# Side-chain requirements of an antibody interface with a DUF4911 protein

## The target surface

The binder, an antibody Fv, covers two helices of a DUF4911 domain-containing protein from Humidesulfovibrio, together with the short loop that follows the first of them. All structures here are computed, and every effect on binding is estimated from those models rather than measured.

Target sequence: MRSVRMYVRLPRAQVALFRFLLEACEGLALFTSLGSDADGREVLCLRCAPGAEAELRAFLSRARGECGAEMLGCGERCAAPARR

Starting design: VH: DVQLQESGPSLVKPSQTLSLTCSVTGDSISSRSWSWIRKFPGNRLEYMGYVDYDGGSGYNPSLKSRISITRDTSKNQYYLDLNSVTTEDTATYYCANGATSYWGQGTLVTVSA VL: DIVLTQSPATLSVTPGNSVSLSCRASQSIGSFLHWYQQKSHESPRLLIKAASTRLSGIPSRFSGSGSGTDFTLSINSVETEDFGMYFCQQIYSIHFTFGGGTKLEIK

Co-folded model of the target and the binder:
Amino acid sequence: MRSVRMYVRLPRAQVALFRFLLEACEGLALFTSLGSDADGREVLCLRCAPGAEAELRAFLSRARGECGAEMLGCGERCAAPARR
Amino acid sequence: DVQLQESGPSLVKPSQTLSLTCSVTGDSISSRSWSWIRKFPGNRLEYMGYVDYDGGSGYNPSLKSRISITRDTSKNQYYLDLNSVTTEDTATYYCANGATSYWGQGTLVTVSA
Amino acid sequence: DIVLTQSPATLSVTPGNSVSLSCRASQSIGSFLHWYQQKSHESPRLLIKAASTRLSGIPSRFSGSGSGTDFTLSINSVETEDFGMYFCQQIYSIHFTFGGGTKLEIK
């Protein structure tokens, strides 16, 4: 089984907090920024092992409240954020 | 392999600033977050704060405006400054990565007149 | 702040016997809890992440369980090298508080 990918969007100012919280979960997921839009929101790609998917979803539920992280749907995953 | 090493004075007088350095090898400090933790006599651990990959910091509210955590990416080091210390700040100070899965050896700092 | 209460404060055990160490959180933290071991004159070592996931190189006699507010570290057939301090840490919200610790000592 290949890695699971999830895409999230959040205010750019909250990205450092999001990364810190994810790092604290020790090896839960790989973190890649796909860029920021003109409205100061950033899109991130998270990759985890298939067995960690439930844990990653729990993390993202917490991160929605802590960081304003919003999971993106399929159409949103296919669209790159606007570049500045 | 990532290694962390604390350095600084072992004795600080009350009201002075406690300043410690963490030297990191085996990883770039700009690629992740880094933490300071201390252990008091009696084995109580306290998370003090962190510096993130952008150089921003977050601090334990119990330390209020007394604490500063900064970094120097050119030296691959990050720092703890704790102002206005009292004898209650006597502890072993550890640096660690953001996940607190890699810890330095710890350095005992005694605050005494 | 999220308070973690560890019990017992001291646990005396004969090598070969099994023990369970408790950590209770003041609010639900899901599975966002780490377990550490600290032997005399050493730095803490991360044993268990995310309540139940053993790190590489940690002996299989260590296991973690629980979620929400009640967490347990179990050591099956304690060995002499296992004596020392054990701490839980919440990684649910910033300033990742630690429990007060359990001292595991020889009976």
């Amino acid at each position: 089984m290949r890695s699971v990918r999830m895409y999230v969007r959040l205010p750019r100012a909250q990205v450092a907090l999001f990364r810190f919280l994810l790092e604290a979960c020790e090896g839960l997921a790989l973190f890649t920024s796909l860029g920021s839009d003109a409205d100061g929101r950033e899109v991130l790609c998270l990759r985890c092992a298939p067995g960690a998917e439930a844990e990653l979803r729990a993390f993202l539920s917490r991160a929605r409240g802590e960081c304003g992280a919003e999971m993106l749907g399929c159409g949103e995953r296919c669209a790159a954020p606007a570049r500045r | 392999d990532v290694q962390l090493q604390e350095s600084g004075p072992s004795l600080v007088k009350p009201s002075q600033t406690l300043s410690l350095t963490c030297s990191v090898t085996g990883d770039s400090i700009s690629s992740r977050s880094w933490s300071w933790i201390r252990k008091f006599p009696g084995n109580r651990l306290e998370y003090m704060g962190y510096v993130d990959y952008d150089g921003g910091s977050g601090y334990n509210p119990s330390l209020k405006s007394r604490i500063s955590i900064t970094r120097d990416t050119s030296k691959n080091q990050y720092y703890l400054d704790l102002n206005s210390v009292t004898t209650e700040d006597t502890a072993t100070y550890y640096c660690a990565n953001g996940a607190t899965s890699y810890w330095g050896q710890g350095t005992l700092v005694t605050v005494s007149a | 702040d999220i308070v973690l209460t560890q019990s017992p404060a001291t646990l005396s055990v004969t090598p070969g016997n099994s023990v369970s160490l408790s950590c209770r959180a003041s609010q639900s933290i899901g599975s966002f809890l780490h377990w550490y071991q600290q032997k005399s004159h050493e730095s803490p070592r991360l044993l268990i992440k995310a309540a139940s996931t053993r790190l590489s190189g940690i002996p299989s006699r260590f296991s973690g369980s629980g979620s929400g507010t009640d967490f347990t570290l179990s050591i099956n057939s304690v060995e002499t090298e296992d004596f020392g301090m054990y701490f839980c840490q919440q990684i649910y919200s910033i300033h990742f508080t630690f429990g007060g610790g359990t001292k595991l000592e020889i009976k």

Numbering is sequential along the heavy chain (HC), light chain (LC) and target. Each round alters the parent sequence, the best design so far.

## The face of the first helix

Round 1 combines HC Y53Q/A99Q with LC F96D. In the parent sequence, HC Y53 rests against target A16 and R19, HC A99 against target E26, and LC F96 against target F20, L21 and A24. The variant is expected to be a much weaker binder and is dropped. It has no reliable docked position, so new contacts cannot be read, though a carboxylate facing that hydrophobic patch is a plausible liability.

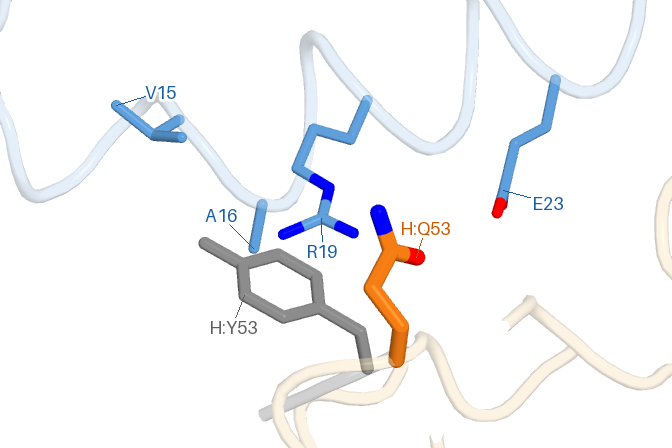
HC Y53Q, laid onto the parent's pose, near target V15, A16, R19 and E23, with the old side chain gray, the new one orange and target residues blue. Dashes in these pictures mark polar contacts in a single prediction; the description keeps to bonds found in a majority of the models.

Round 2 makes HC S31H/Y53Q/G98M. Besides HC Y53, this replaces HC S31, which grazes target R19 and E23, and HC G98, which grazes target F20 and A24. The changes are predicted to impair binding severely and are discarded. Again the complex is too uncertain to interpret. Both rounds remove the HC 53 ring, but neither separates that loss from the added bulk in CDR-H3.

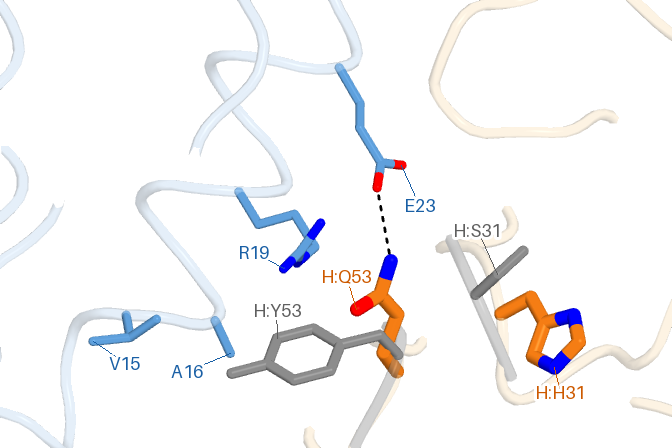
HC Y53Q and S31H near target V15, A16, R19 and E23.

## CDR-L2, CDR-H3 and the neighboring loops

Round 3 tests LC A50R, where the alanine only just reaches target E55. This change is predicted to improve binding and enters the parent sequence. The arginine forms a salt bridge with target E55, hydrogen-bonds to the backbone of C25 and E26, and lies against C25 and L28. LC K49 also gains a salt bridge to target E26, while the HC S101 hydrogen bond to E26 and LC F32 packing on target R62 disappear. A long cationic side chain probably suits this spot because it can engage both the loop's carbonyls and the acid on the second helix.

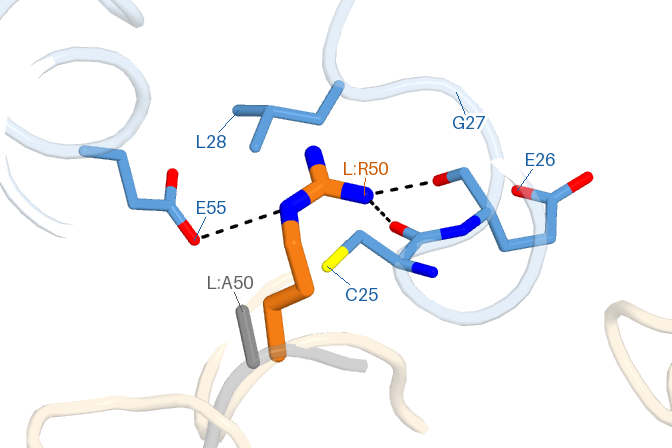
LC A50R beside target C25, E26, G27, L28 and E55.

Round 4 joins HC Y53F/S101R to LC I94A. HC Y53 contacts target A16 and R19, HC S101 now only brushes target E26, and LC I94 sits against target L17, F20 and L21. Predicted binding is essentially unchanged, and the parent sequence stays. HC F53 keeps the tyrosine's contacts and HC R101 makes a salt bridge with target E26, but LC A94 gives up most of its packing and HC R32 comes near the like-charged target R19. Gains and losses may cancel.

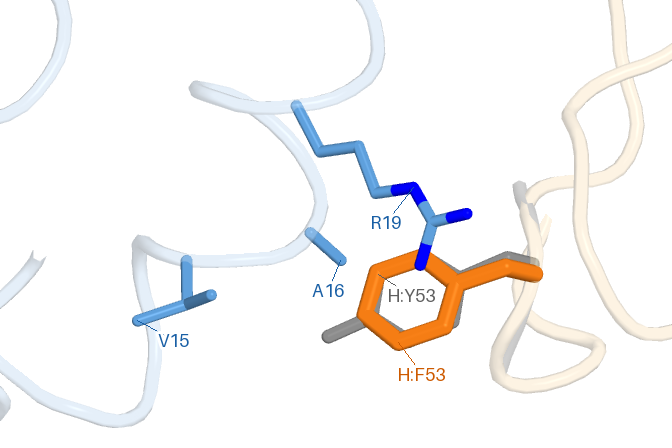
HC Y53F beside target V15, A16 and R19.

Round 5 rebuilds CDR-L3 with LC I91W/Y92S/F96M. LC I91 touches target A24 and C25, LC Y92 leans on target R62, and both hydrogen-bond to R62 through their backbones; LC F96 covers target F20, L21 and A24. A much weaker binder is expected, so the set is rejected. No dependable pose emerges. Tryptophan may be too large for its position, though any of the three could be responsible.

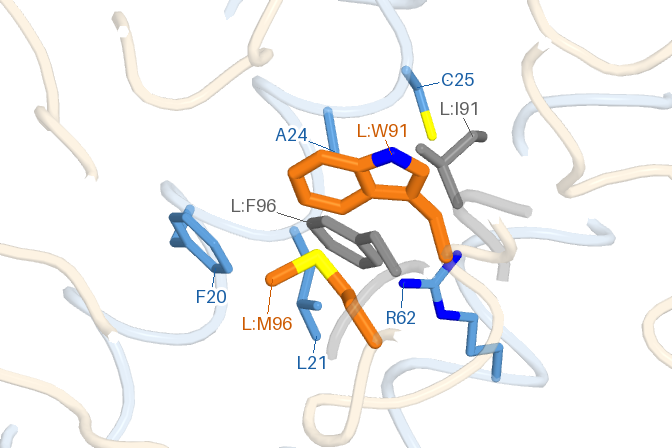
LC I91W and F96M near target F20, L21, A24, C25 and R62.

Round 6 isolates HC Y53F, at the ring lying on target A16 and R19. The change is predicted to be neutral and is not retained. Phenylalanine touches the same two residues, suggesting that the hydroxyl adds little.

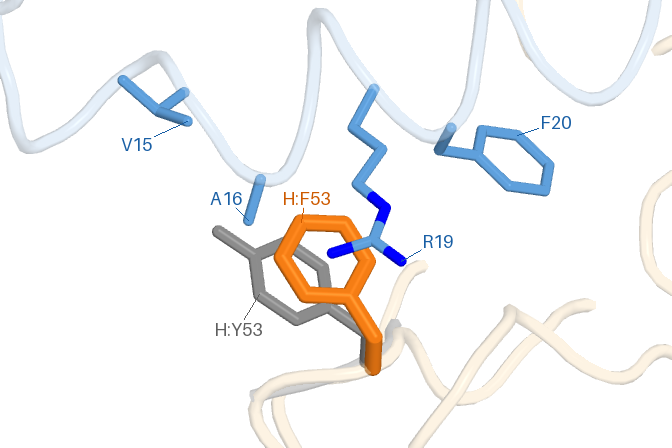
HC Y53F with target V15, A16, R19 and F20.

Round 7 pairs HC Y53F/S101R with LC F96L. HC Y53 again starts on target A16 and R19, HC S101 at the edge of target E26, and LC F96 on target F20, L21 and A24. The result is expected to be a stronger binder and becomes the parent sequence. HC F53 preserves its contacts, HC R101 forms the E26 salt bridge, and LC L96 only grazes target F20. LC H34 gains packing on target C25, while HC S33 loses it on F20. Since round 4 shares both HC changes, the difference lies in shrinking LC 96 instead of LC 94. Leucine may let the surfaces settle together, although the contacts do not establish this.

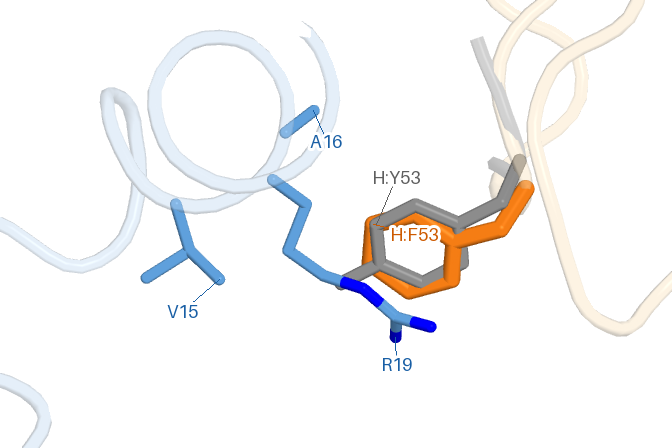
HC Y53F next to target V15, A16 and R19.

## The flanks of the two helices

Round 8 introduces HC Y50R/F53Y and LC F32I. HC Y50 packs against target F20, HC F53 against target A16 and R19, and LC F32 against target C25, A58 and F59. Together they are predicted to impair binding greatly, and none is kept. The HC positions retain their partners, but LC I32 trades its three for target R62. HC A99 packing on target E26, LC H34 packing on C25 and the LC K49 salt bridge also go. Because round 6 finds the HC 53 rings interchangeable, the likelier causes are the lost aromatics at LC 32 and HC 50.

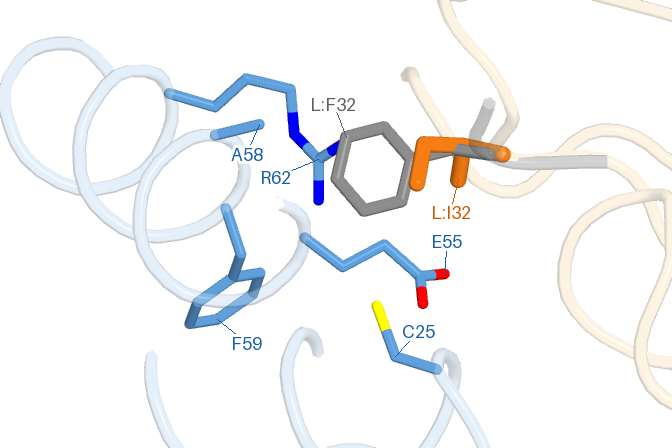
LC F32I among target C25, E55, A58, F59 and R62.

Round 9 combines HC S31D with LC S93R/I94A. The HC S31 backbone hydrogen-bonds to target R19, LC S93 grazes target R62, and LC I94 now rests on target L17. These changes are predicted to improve binding, and all three carry forward. HC D31 keeps the backbone bond, LC R93 lightly touches target L21, R62 and E66, LC A94 meets target F20, and HC F53 extends to target V15. Charge complementarity with R19 and E66 may help, but neither new charge forms a salt bridge, and no single change can be credited.

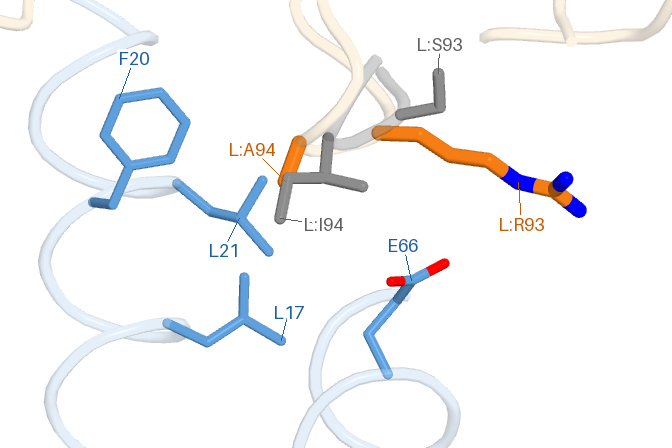
LC I94A and S93R near target L17, F20, L21 and E66.

Round 10 makes HC S33A and LC R50A/R93T. HC S33 hydrogen-bonds to target E23 through side chain and backbone, LC R50 ties the target loop to E55, and LC R93 skims target L21, R62 and E66. The variant is expected to be a far weaker binder and is set aside. HC A33 touches target F20 but keeps only the backbone bond, while LC T93 contacts much what the arginine did. LC A50 loses the arginine's network, and the LC K49 salt bridge and packing by LC H34 and HC F53 recede too. Round 3 suggests that LC R50A explains a good part of the loss.

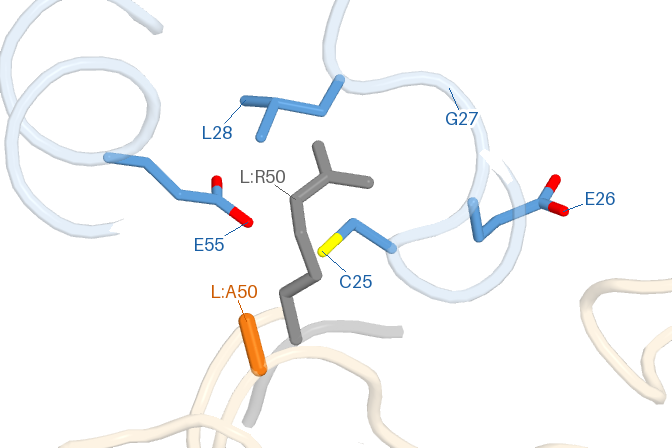
LC R50A beside target C25, E26, G27, L28 and E55.

Round 11 applies HC R32G/Y50D/F53M. HC R32 grazes target E23, HC Y50 contacts target F20, and HC F53 spans target V15, A16 and R19. The set is predicted to impair binding sharply and is abandoned. HC G32 makes only slight contact, HC M53 holds only R19, and HC D50 still meets F20 while HC Y47 no longer does. Reduced nonpolar cover of the helix, with a charge against F20, is a likely cause.

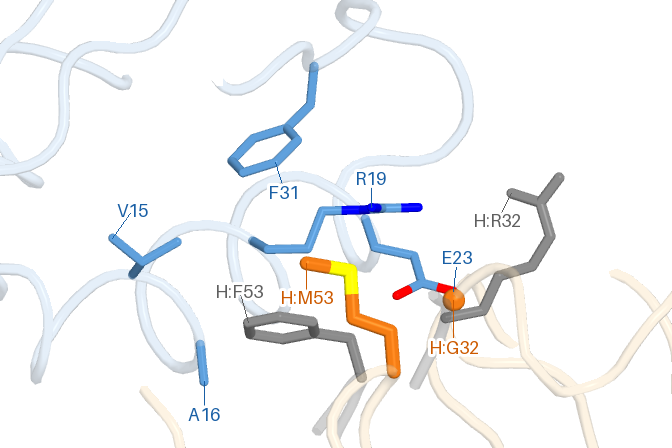
HC F53M and R32G near target V15, A16, R19, E23 and F31.

## The target loop and the CDR-H1 rim

Round 12 tests HC A99G, removing the methyl group that touches target E26. Predicted binding stays about level, so alanine remains. Glycine only brushes target E23, A24 and E26. HC S33 regains packing on target F20, while LC H34 packing on C25 and the LC K49 salt bridge lapse. Neither the methyl group nor that bridge appears essential.

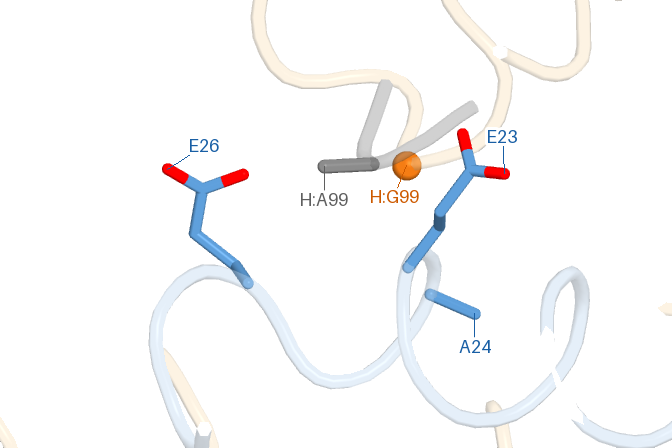
HC A99G near target E23, A24 and E26.

Round 13 makes LC K49Y/R50Y/I91E. LC K49 and R50 bond to the target loop's backbone and pair with target E26 and E55 respectively, while LC I91 contacts target A24, C25 and R62. The design is expected to be a much weaker binder and is not adopted. It docks differently: LC Y49 meets target Y7 and C74, LC Y50 meets target Y7, L34 and V43, and LC E91 pairs with target R9. Removing two positive charges and adding a negative one probably makes the acidic site inhospitable.

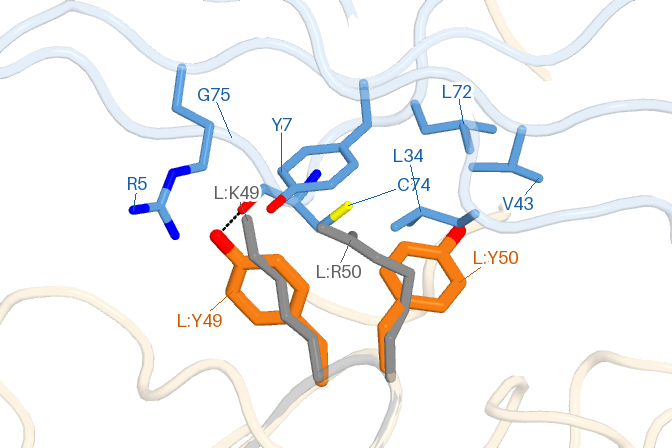
LC R50Y and K49Y, with the old binder laid onto the new pose, near target R5, Y7, L34, V43, L72, C74 and G75.

Round 14 tries HC S30T, at a serine with no persistent target contact. No appreciable effect on binding is predicted, and the parent sequence stands. Threonine also stays clear of the target, which probably explains the indifference.

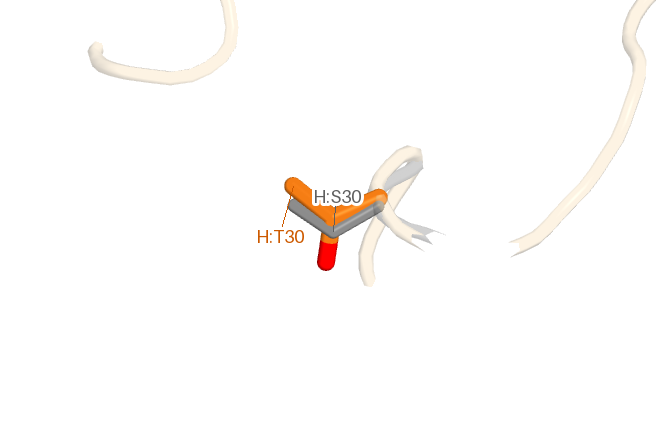
HC S30T, with no target residue close enough to draw.

Round 15 restores three starting residues through HC F53Y/R101S and LC R50A. HC F53 covers target V15, A16 and R19, HC R101 pairs with target E26, and LC R50 holds the loop and E55. The reversion is predicted to impair binding heavily and is discarded. HC Y53 loses V15, HC S101 offers E26 only a hydrogen bond, and LC A50 hardly reaches E55. LC L46 gains packing on E26, but the LC K49 salt bridge goes. The loss of all three ion pairs at the acidic patch is the probable reason.

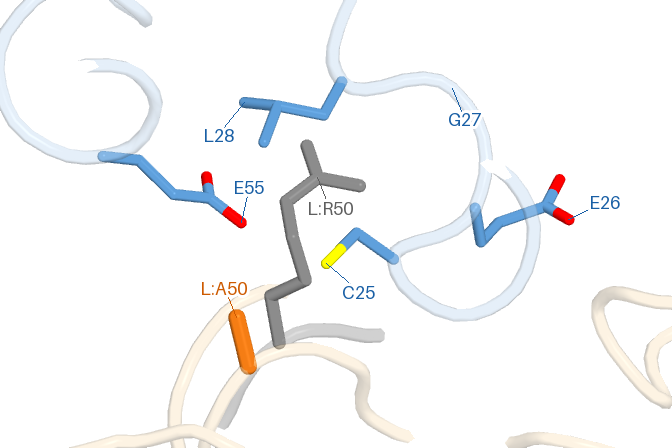
LC R50A with target C25, E26, G27, L28 and E55.

Round 16 tests HC A99N, at the alanine against target E26. A far weaker binder is expected, and alanine is kept. Asparagine touches target A24 as well as E26, so the contacts alone do not explain the drop. With glycine tolerated and glutamine part of the unsuccessful round 1, the position probably lacks room for a larger polar group.

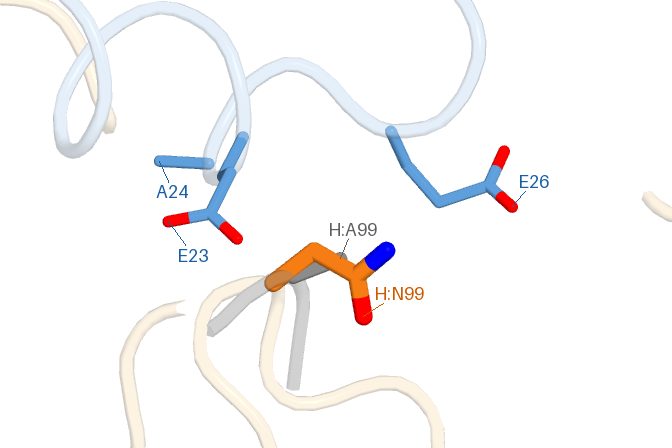
HC A99N near target E23, A24 and E26.

## The assembled interface

The best design is that of round 9, carrying HC S31D/Y53F/S101R and LC A50R/S93R/I94A/F96L. It is expected to be a much stronger binder than the starting design, and its interface is modelled with confidence.

Final design: VH: DVQLQESGPSLVKPSQTLSLTCSVTGDSISDRSWSWIRKFPGNRLEYMGYVDFDGGSGYNPSLKSRISITRDTSKNQYYLDLNSVTTEDTATYYCANGATRYWGQGTLVTVSA VL: DIVLTQSPATLSVTPGNSVSLSCRASQSIGSFLHWYQQKSHESPRLLIKRASTRLSGIPSRFSGSGSGTDFTLSINSVETEDFGMYFCQQIYRAHLTFGGGTKLEIK

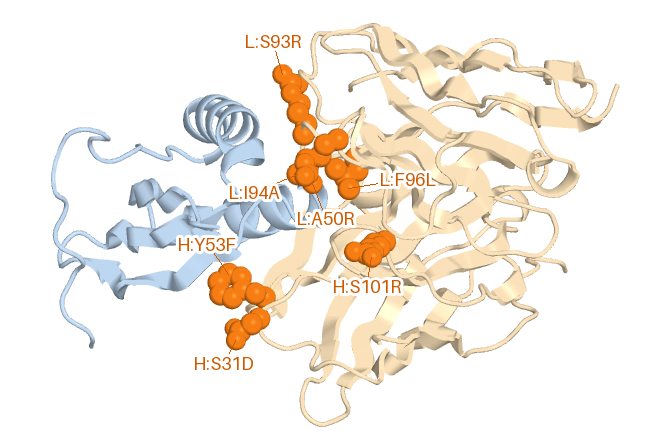
The whole final complex, with the target pale blue, the binder pale orange and side chains that differ from the start as orange spheres.

The predictions favor positive charge opposite target E26 and E55. Arginine at LC 50 has the clearest support, as the only gain from a single change, and LC K49 and HC R101 complete the cluster. Around it, the models favor aromatic cover of the helices: HC Y50 on target F20, phenylalanine or tyrosine at HC 53 on target A16 and R19, and LC F32 on target C25, A58 and F59. HC S33 bonds to target E23, and LC I91 and Y92 hold target R62, although these positions and the aromatics at HC 50 and LC 32 are tested only in combination.

HC 99 is best kept as alanine or glycine, and the preferred design has compact nonpolar residues at LC 94 and 96. The predictions argue against enlarging HC 99, placing charges against target F20, or stripping cations from the side that faces the acidic loop.